# Nanobody designs against a Streptomyces peptidase inhibitor family I36 protein

Target sequence: MGFALMPTAEAQAASASDTLQQEINQVLDATEGGVQISRNEIAWNDGDVIMAFPMPGEATAPASSPAAQRLQAEVAGLPGTPAEEPTVGLAASDNCPTQVFGNDWYCFYQNRDFGGRRLQWNEKHDPTAVRFSDYGFANQTSSWSNKGAKTITVFDGCKSGFSPTLWTEAAHSRSSYVGNSKNDKADCFRAS

Starting nanobody, numbered sequentially along the chain like the target: EVQLVESGGGLVQAGGSLRLSCAASGFPFSPSYITWYRQAPGKEREWVAAILSSGLRLYADSVKGRFTISRDNSKNTVYLQMNSLKPEDTAVYYCNVNDRVKSHGYEQYWGQGTQVTVSS

Predicted starting complex, target first:
């Protein structure tokens, strides 16, 4: 009479947690100046750029954590720690921050339907040129959400001139999929 | 020449307190971002808290209200005050320094860790 040994739930849970932290560490190692600010979020440029990762088993990255919200208040020029939960803009169905202490954000998603990693950029730090490779996000964009007031132009190349154009993003618009011919090609963008 | 030395770990009963220190040398401390991580046996390293050069303090939900991160730039030291400790807090605690000086290449440095054991 033999006993069958079953894998423990602890082993499976540890493996899932290892994958999230491994993904975060890969981005931190491949980029400069990133700081992990929560279990699933990295900030660059003192919070002007934030990447959010899906939690284990989830297809989409959640809305900003309380830690990210505090950092977002700092970039808006407000005092560090609010006395109570900040009054932020309405939760967007794509979790791209909007009306967060008077700021809107430009968001890019690893997967279609606003899934996968979300890279978000503070509209008030007017970008003249942004390379996705600076954040470990080159050739990864499948969907986007522009909550800001400027038009975003996205390019396949970031050399001495941003070219060729892949698509444009009208102010206050979004797309659940960029299309097969343009998917996973974005290297840079600018707002104008 | 960069050195990070964690200390202050030990055995404590549930509900008790410990104060961890991370003493740093060999790099510009004031502009650095400092993070505490912990790792329990059989689990991935978990983010606990961060303090930025601005003094902004950030905490994991599991420790918020119980742990306080702080820094003393005159001593090149970061502290983690851990109150109301629970058995789930048992882990090796690591400090991580993100060097923000571009000429140094934005290096990250890790300490050796200090064991915290919380008995029930």
């Amino acid at each position: 009479m033999g006993f069958a040994l079953m894998p423990t739930a602890e082993a499976q849970a540890a493996s899932a947690s290892d994958t999230l932290q491994q993904e975060i560490n890969q981005v931190l190692d491949a980029t400069e100046g990133g700081v992990q600010i929560s279990r699933n979020e990295i900030a660059w440029n003192d919070g002007d750029v934030i990447m959010a990762f899906p939690m284990p088993g989830e297809a989409t990255a959640p809305a900003s954590s309380p830690a990210a919200q505090r950092l977002q208040a700092e970039v808006a020029g407000l005092p560090g720690t609010p006395a109570e939960e900040p009054t932020v803009g309405l939760a967007a169905s794509d979790n791209c921050p909007t009306q967060v202490f008077g700021n809107d954000w430009y968001c890019f998603y690893q997967n279609r339907d606003f899934g996968g990693r979300r890279l978000q950029w503070n509209e008030k730090h007017d970008p003249t040129a942004v390379r996705f490779s600076d954040y470990g996000f080159a050739n990864q964009t499948s969907s986007w959400s522009n909550k800001g007031a400027k038009t975003i132009t996205v390019f396949d190349g970031c050399k001495s001139g941003f070219s060729p154009t892949l698509w444009t993003e009208a102010a206050h618009s979004r797309s659940s999929y960029v299309g097969n011919s343009k998917n996973d090609k974005a290297d840079c963008f600018r707002a104008s | 020449e960069v050195q990070l030395v964690e200390s202050g770990g030990g055995l404590v009963q549930a509900g008790g307190s410990l104060r961890l220190s991370c003493a740093a040398s060999g790099f510009p401390f004031s502009p650095s971002y400092i993070t505490w991580y912990r790792q329990a046996p059989g689990k991935e390293r978990e983010w606990v808290a961060a303090i930025l050069s601005s003094g902004l303090r950030l905490y994991a939900d599991s420790v918020k209200g119980r742990f306080t991160i702080s820094r003393d730039n005159s001593k090149n030291t970061v502290y983690l005050q851990m109150n109301s400790l629970k058995p789930e807090d048992t882990a090796v605690y690591y400090c991580n320094v993100n060097d923000r000086v571009k000429s140094h290449g934005y290096e990250q440095y890790w300490g050796q860790g200090t064991q915290v054991t919380v008995s029930s």

All structures and outcomes here are computed by a structure prediction model, and none has been tested experimentally.

## CDR3 and CDR2 at the target's acidic patches

The first design mutates the binder with N98D and Y106E, and scores far below the starting design, the initial incumbent. Originally, binder Asn98 hydrogen-bonds to the backbone of target Gly34, and Tyr106 lies against target Glu32. The mutant cannot be placed reliably. Repulsion between the added carboxylates and an acidic surface is a plausible cause.

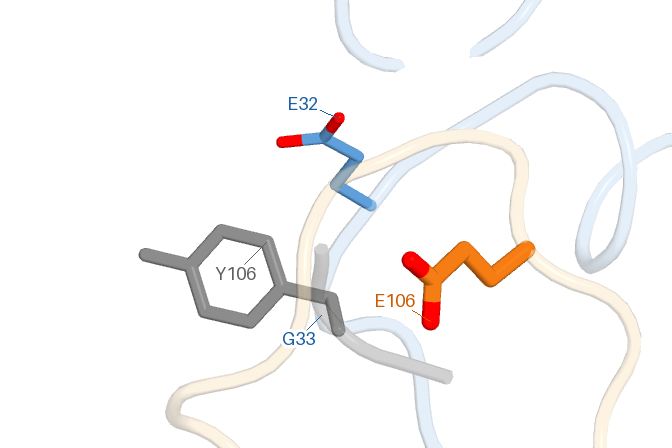
Y106E near target Glu32 and Gly33, overlaid on the earlier pose, with the old side chain gray, the new one orange and target residues blue. Each close-up shows one of several predicted models, with close polar atoms joined by dashes; only those that persist from model to model count as bonds in the text.

S53R with S54R is strongly favored by the calculation and becomes the incumbent. The binder's two CDR2 serines hardly engage the target, whereas Arg53 forms a salt bridge with target Asp46 and Arg54 packs against target Glu74. Long, positive side chains appear to reach acidic groups that serine cannot, though their separate contributions are unknown. Binder Leu52 also settles onto target Val35, while binder Arg100 leaves target Gly33.

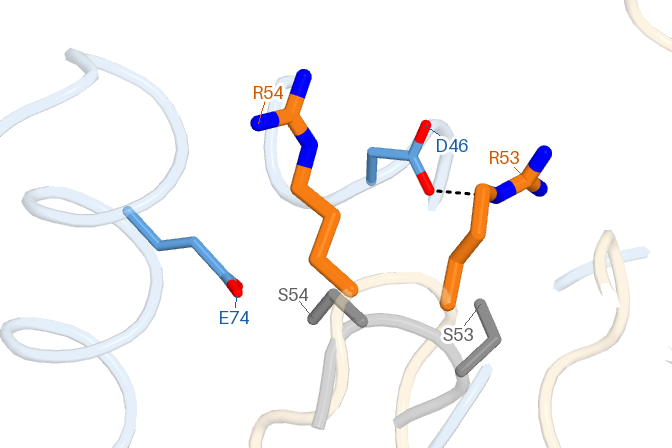
S53R and S54R with target Asp46 and Glu74.

A design carrying H104G, Y106F and E107K scores far below the incumbent. Binder positions 104 and 107 have no stable target contact before or after, and Phe106 only grazes target Glu32, where tyrosine covered both Glu32 and Gly33. The pose shifts, and binder Arg45 loses its hold on target Asn25. An altered CDR3 shape could be responsible, but no single mutation can be blamed.

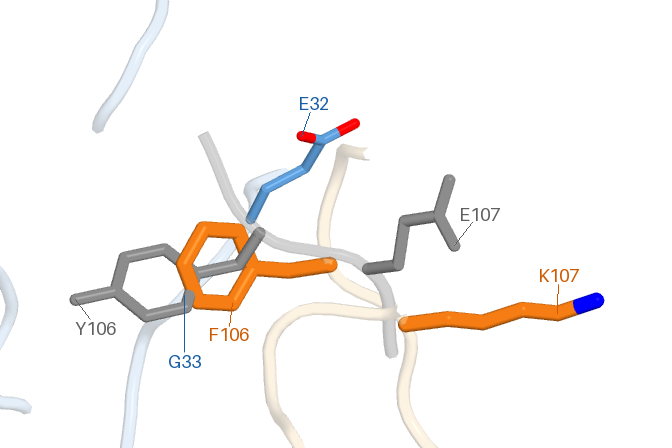
Y106F and E107K with target Glu32 and Gly33.

The calculation strongly disfavors R57T with Y106F. Binder Arg57 only brushes target Arg70, Thr57 makes no lasting contact, and Phe106 keeps the tyrosine's packing on target Glu32 and Gly33. These small differences do not explain the drop.

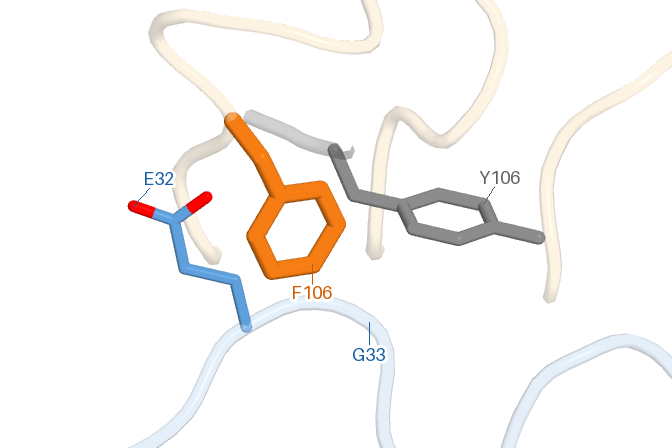
Y106F beside target Glu32 and Gly33.

Together, L56Y, N98V and Q108T score above the incumbent, and all three are carried forward. In CDR2, Tyr56 rests on target Arg70, where leucine touched both Arg70 and Leu71. In CDR3, Val98 extends its packing from target Gly33 to Val35, a suitable partner for a nonpolar side chain. Gln108 merely skimmed target Leu28 and Thr31, but Thr108 hydrogen-bonds to the backbone of target Gly33 and, through its own backbone, to Glu32.

The binder's unchanged Tyr106 now lies on target Asn45 and Asp46, hydrogen-bonding to the latter. A better-seated CDR3 may explain the gain, although the three mutations share the credit.

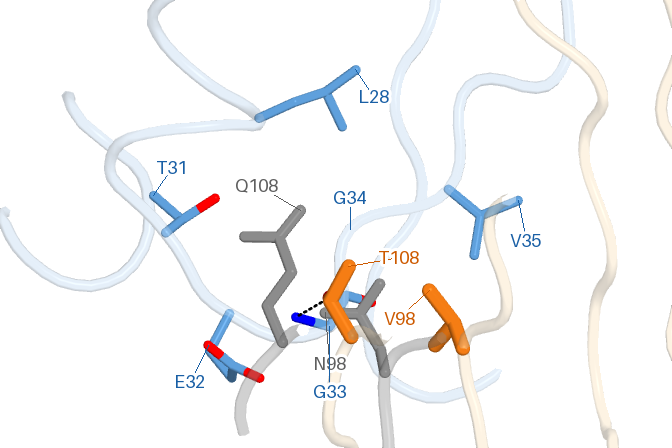
N98V and Q108T with target Leu28, Thr31 and Glu32 through Val35.

## CDR2 along the target's Arg70–Glu74 helix

R54T, Y56S and T108L give a design that scores far below the new incumbent. Binder Thr54 and Ser56 both hydrogen-bond to target Glu74, but the positive charge at 54 and the ring on target Arg70 are gone. Binder Leu108 loses the threonine's hydrogen bonds to target Glu32 and Gly33. The new bonds apparently cannot make up for these combined losses.

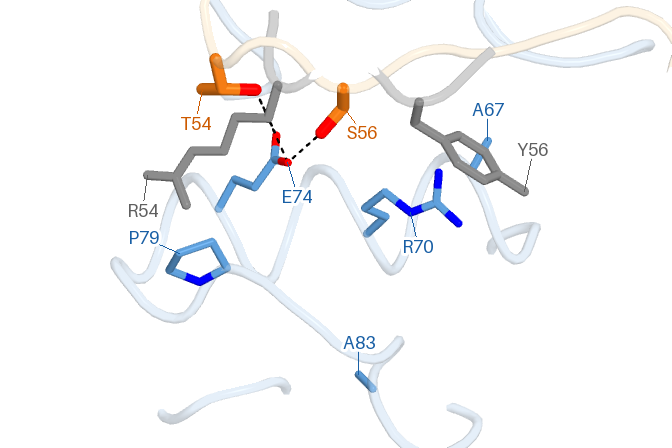
R54T and Y56S with target Ala67, Arg70, Glu74, Pro79 and Ala83.

Pairing T35N with Y56W is heavily disfavored. Binder Trp56 stays on target Arg70 and also reaches Pro82. Binder position 35, previously in faint contact with target Val35, now brushes Gln36 too. Nothing obvious is lost, so the contacts leave this result unexplained.

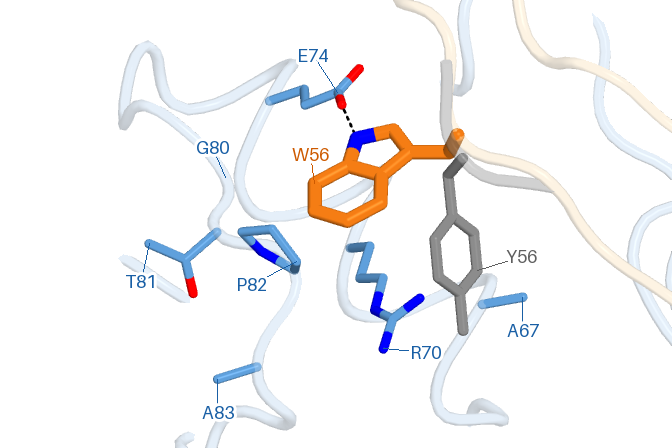
Y56W with target Ala67, Arg70, Glu74 and Gly80 through Ala83.

## CDR3 and CDR2 around target Glu32 and Asp46

With R54Y and Y106F, the design scores about level with the incumbent, which stays. Binder Tyr54 retains the packing on target Glu74 and adds Leu71, suggesting that a large neutral side chain can replace arginine here. Phe106 remains on target Asn45 and Asp46 without the hydrogen bond, so the hydroxyl looks dispensable in this background.

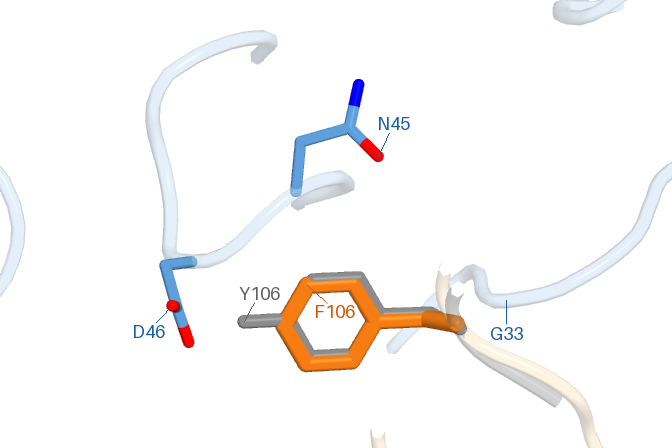
Y106F with target Gly33, Asn45 and Asp46.

The calculation neither favors nor disfavors E107R with T108S. Binder Glu107 scarcely met target Glu32, whereas Arg107 packs against it and forms a salt bridge. Ser108 keeps the backbone hydrogen bond to Glu32 but loses the bond to target Gly33. Gain and loss may cancel, or both may be minor.

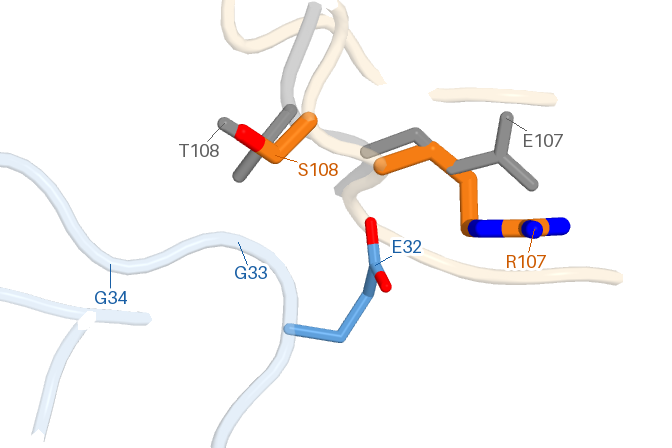
E107R and T108S with target Glu32, Gly33 and Gly34.

R53Y plus Y106L also scores roughly even with the incumbent. Binder Tyr53 gives up the salt bridge to target Asp46, and Leu106 leaves target Asn45 and Asp46 for a slight touch on Glu32. However, binder Arg100 now forms a salt bridge with Asp46, and binder Glu107 engages target Glu32 and Gly33. This rearrangement may compensate, with Asp46 accepting a positive partner from either loop.

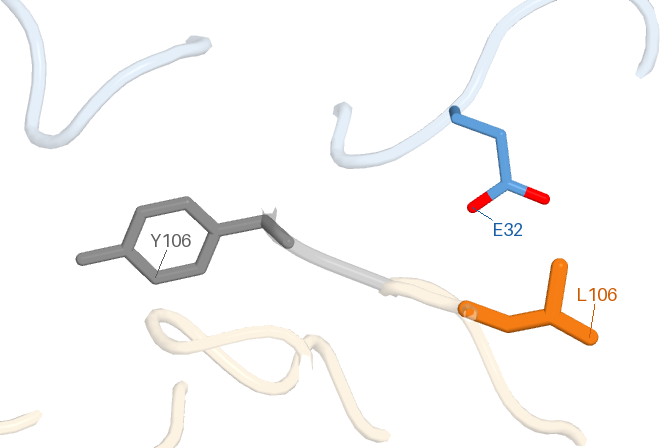
Y106L near target Glu32, with the old binder overlaid on the new pose.

For Y56W with Y106S, the score is essentially unchanged. Binder Trp56 again covers target Arg70 and Pro82. Ser106 lets go of target Asn45 and Asp46, and binder Arg100 again pairs with Asp46. Since tryptophan is tolerated here, T35N becomes the likelier cause of the earlier drop with Y56W.

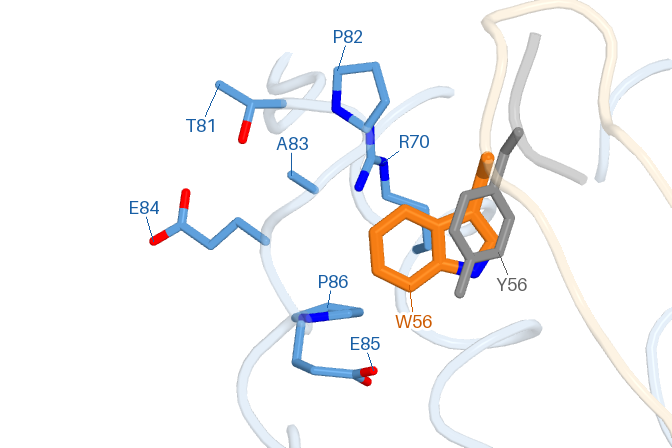
Y56W with target Arg70 and Thr81 through Pro86.

## The CDR loops around target Val35 and Leu71

Y33H with R54K scores on a par with the incumbent. Binder Tyr33 packs on target Val35, Asp46 and Leu71 and hydrogen-bonds to Asp46. The smaller His33 keeps the Val35 contact and the hydrogen bond, while Lys54 sits on target Glu74 as arginine did. Binder Arg100 pairs with Asp46, and binder Tyr56 hydrogen-bonds to Glu74. Both replacements seem to preserve the useful chemistry: a polar ring and a long side chain.

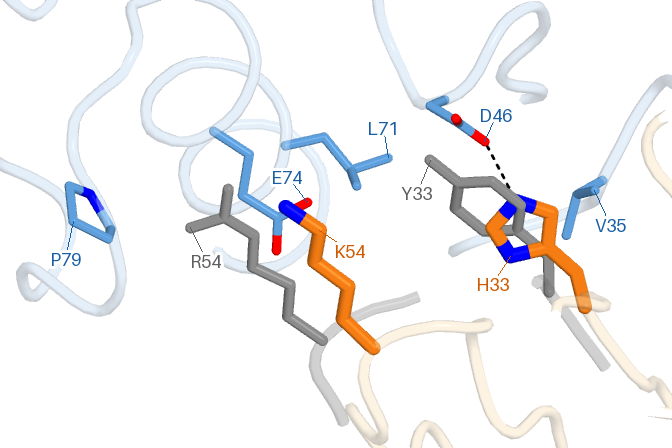
Y33H and R54K with target Val35, Asp46, Leu71, Glu74 and Pro79.

The combination T35E, R54Y and V98T is strongly disfavored. No dependable pose emerges, so the new contacts are unknown. R54Y was tolerated earlier, which points toward the other two mutations. Binder Thr35 and Val98 both lie by target Val35, and a charge or hydroxyl there could be costly to bury.

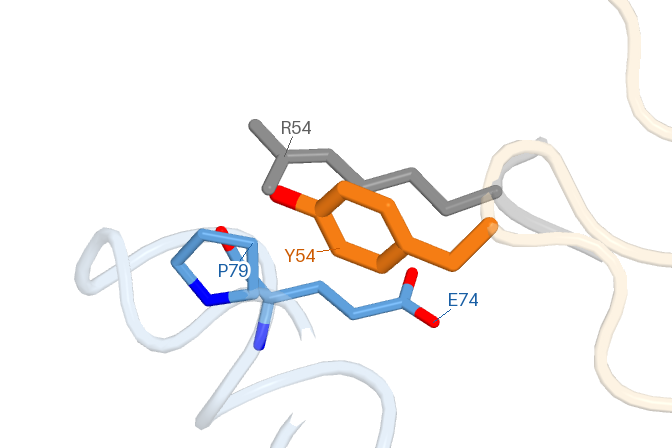
R54Y near target Glu74 and Pro79, overlaid on the earlier pose.

A design with P28S, R54Y and Y106F scores about the same as the incumbent. Binder position 28 has no persistent target contact as proline or serine. Tyr54 packs on target Glu74, and Phe106 on target Asn45 and Asp46 without a hydrogen bond. The same pair was neutral before, so P28S appears to add little.

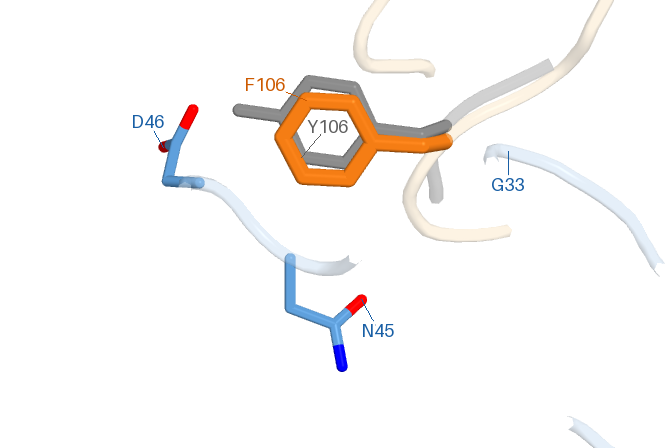
Y106F beside target Gly33, Asn45 and Asp46.

L52F and L58K together score far below the incumbent. Binder Phe52 keeps the contact with target Leu71 and adds Ile37. Binder Leu58 had packed on target Ile37 and Ala67, but Lys58 hardly reaches Ile37, and binder Glu44 also slips off target Gln21. Placing a charge on a nonpolar patch is a likely cost, though crowding by phenylalanine cannot be excluded.

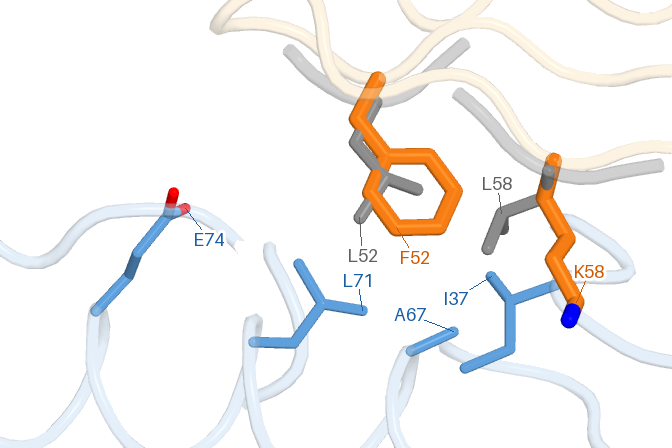
L52F and L58K with target Ile37, Ala67, Leu71 and Glu74.

The calculation strongly disfavors Y33R with Y106Q. Binder Arg33 stays on target Val35 and forms a salt bridge with Asp46, but loses the ring's packing on Asp46 and Leu71. Gln106 only skims target Glu32, Gly33 and Asn45. Because position 106 has accepted several replacements in this background, losing the ring at 33 is the more probable cause, although neither mutation is tested alone.

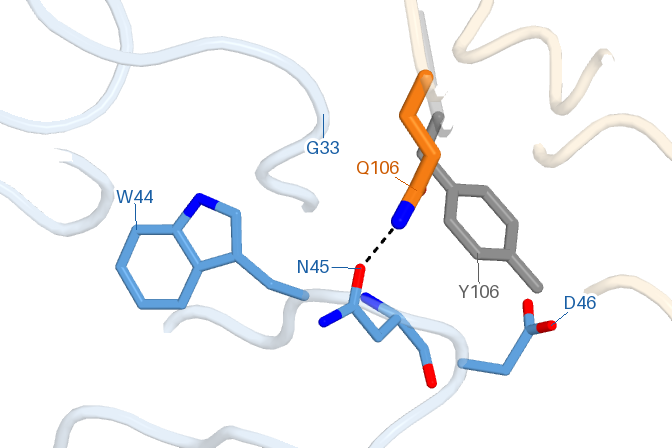
Y106Q with target Gly33, Trp44, Asn45 and Asp46.

Y56F, Y106S and E107L leave the score close to the incumbent's. Binder Phe56 rests on target Arg70 as tyrosine did, suggesting that the ring matters more than the hydroxyl. Position 107 still only grazes target Glu32. Ser106 withdraws from target Asn45 and Asp46, and binder Arg100 once more supplies a salt bridge to Asp46.

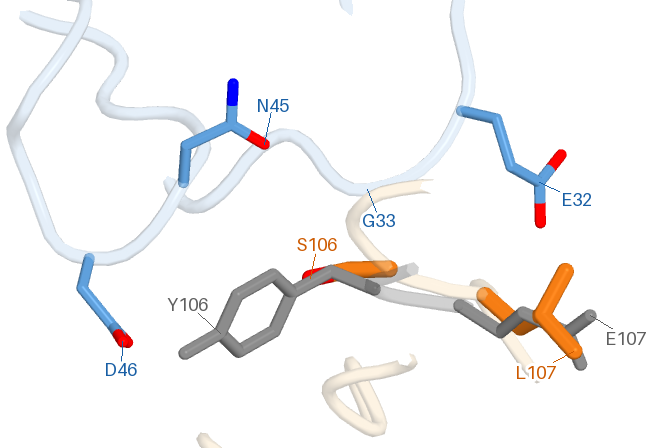
Y106S and E107L with target Glu32, Gly33, Asn45 and Asp46.

## The complete interface

The best design overall carries S53R, S54R, L56Y, N98V and Q108T. It scores far above the start, and its interface is predicted with confidence.

Final sequence: EVQLVESGGGLVQAGGSLRLSCAASGFPFSPSYITWYRQAPGKEREWVAAILRRGYRLYADSVKGRFTISRDNSKNTVYLQMNSLKPEDTAVYYCNVVDRVKSHGYETYWGQGTQVTVSS

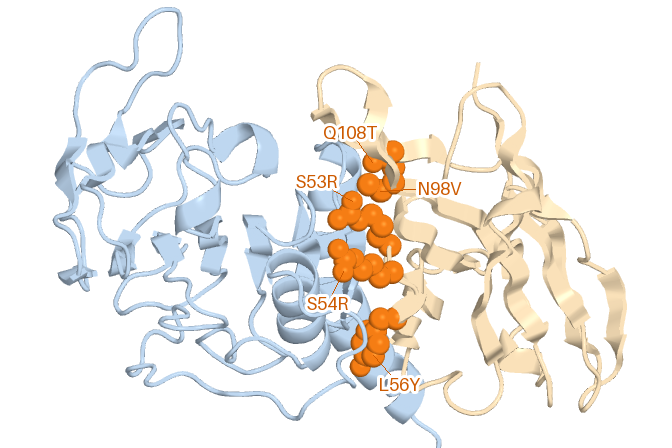
The final complex, with the target pale blue, the binder pale orange and side chains that differ from the start shown as orange spheres.

The predictions favor nonpolar packing flanked by partners for the target's acidic residues. Target Val35, Ile37, Ala67 and Leu71 are covered by binder Tyr33, Val98, Leu52 and Leu58. Position 33 appears to need a hydrogen-bonding ring, either tyrosine or histidine. The framework contributes too, though it is never mutated: binder Trp47 lies on target Gln36 through Ser38, Glu44 meets target Gln21, Gln22 and Asn25, and Arg45 engages target Asn25 and Asp29.

The calculation favors an arginine at target Asp46, supplied by binder position 53 or 100. It also favors a large side chain at binder position 54 against target Glu74 (arginine, lysine or tyrosine), and accepts any of tyrosine, phenylalanine or tryptophan at 56 against target Arg70. A small hydroxyl-bearing residue at binder position 108 suits the target's Glu32–Gly33 loop. With that arrangement in place, binder positions 106 and 107 tolerate considerable variation.

Because every design combines mutations, the cautions are inferences. The predictions argue against adding acidic residues to CDR3, putting charges or larger polar groups at binder positions 33, 35 and 58, making Val98 polar, or shrinking 54 and 56 together. An extra salt bridge or hydrogen bond does not reliably raise the score, particularly when packing is lost with it.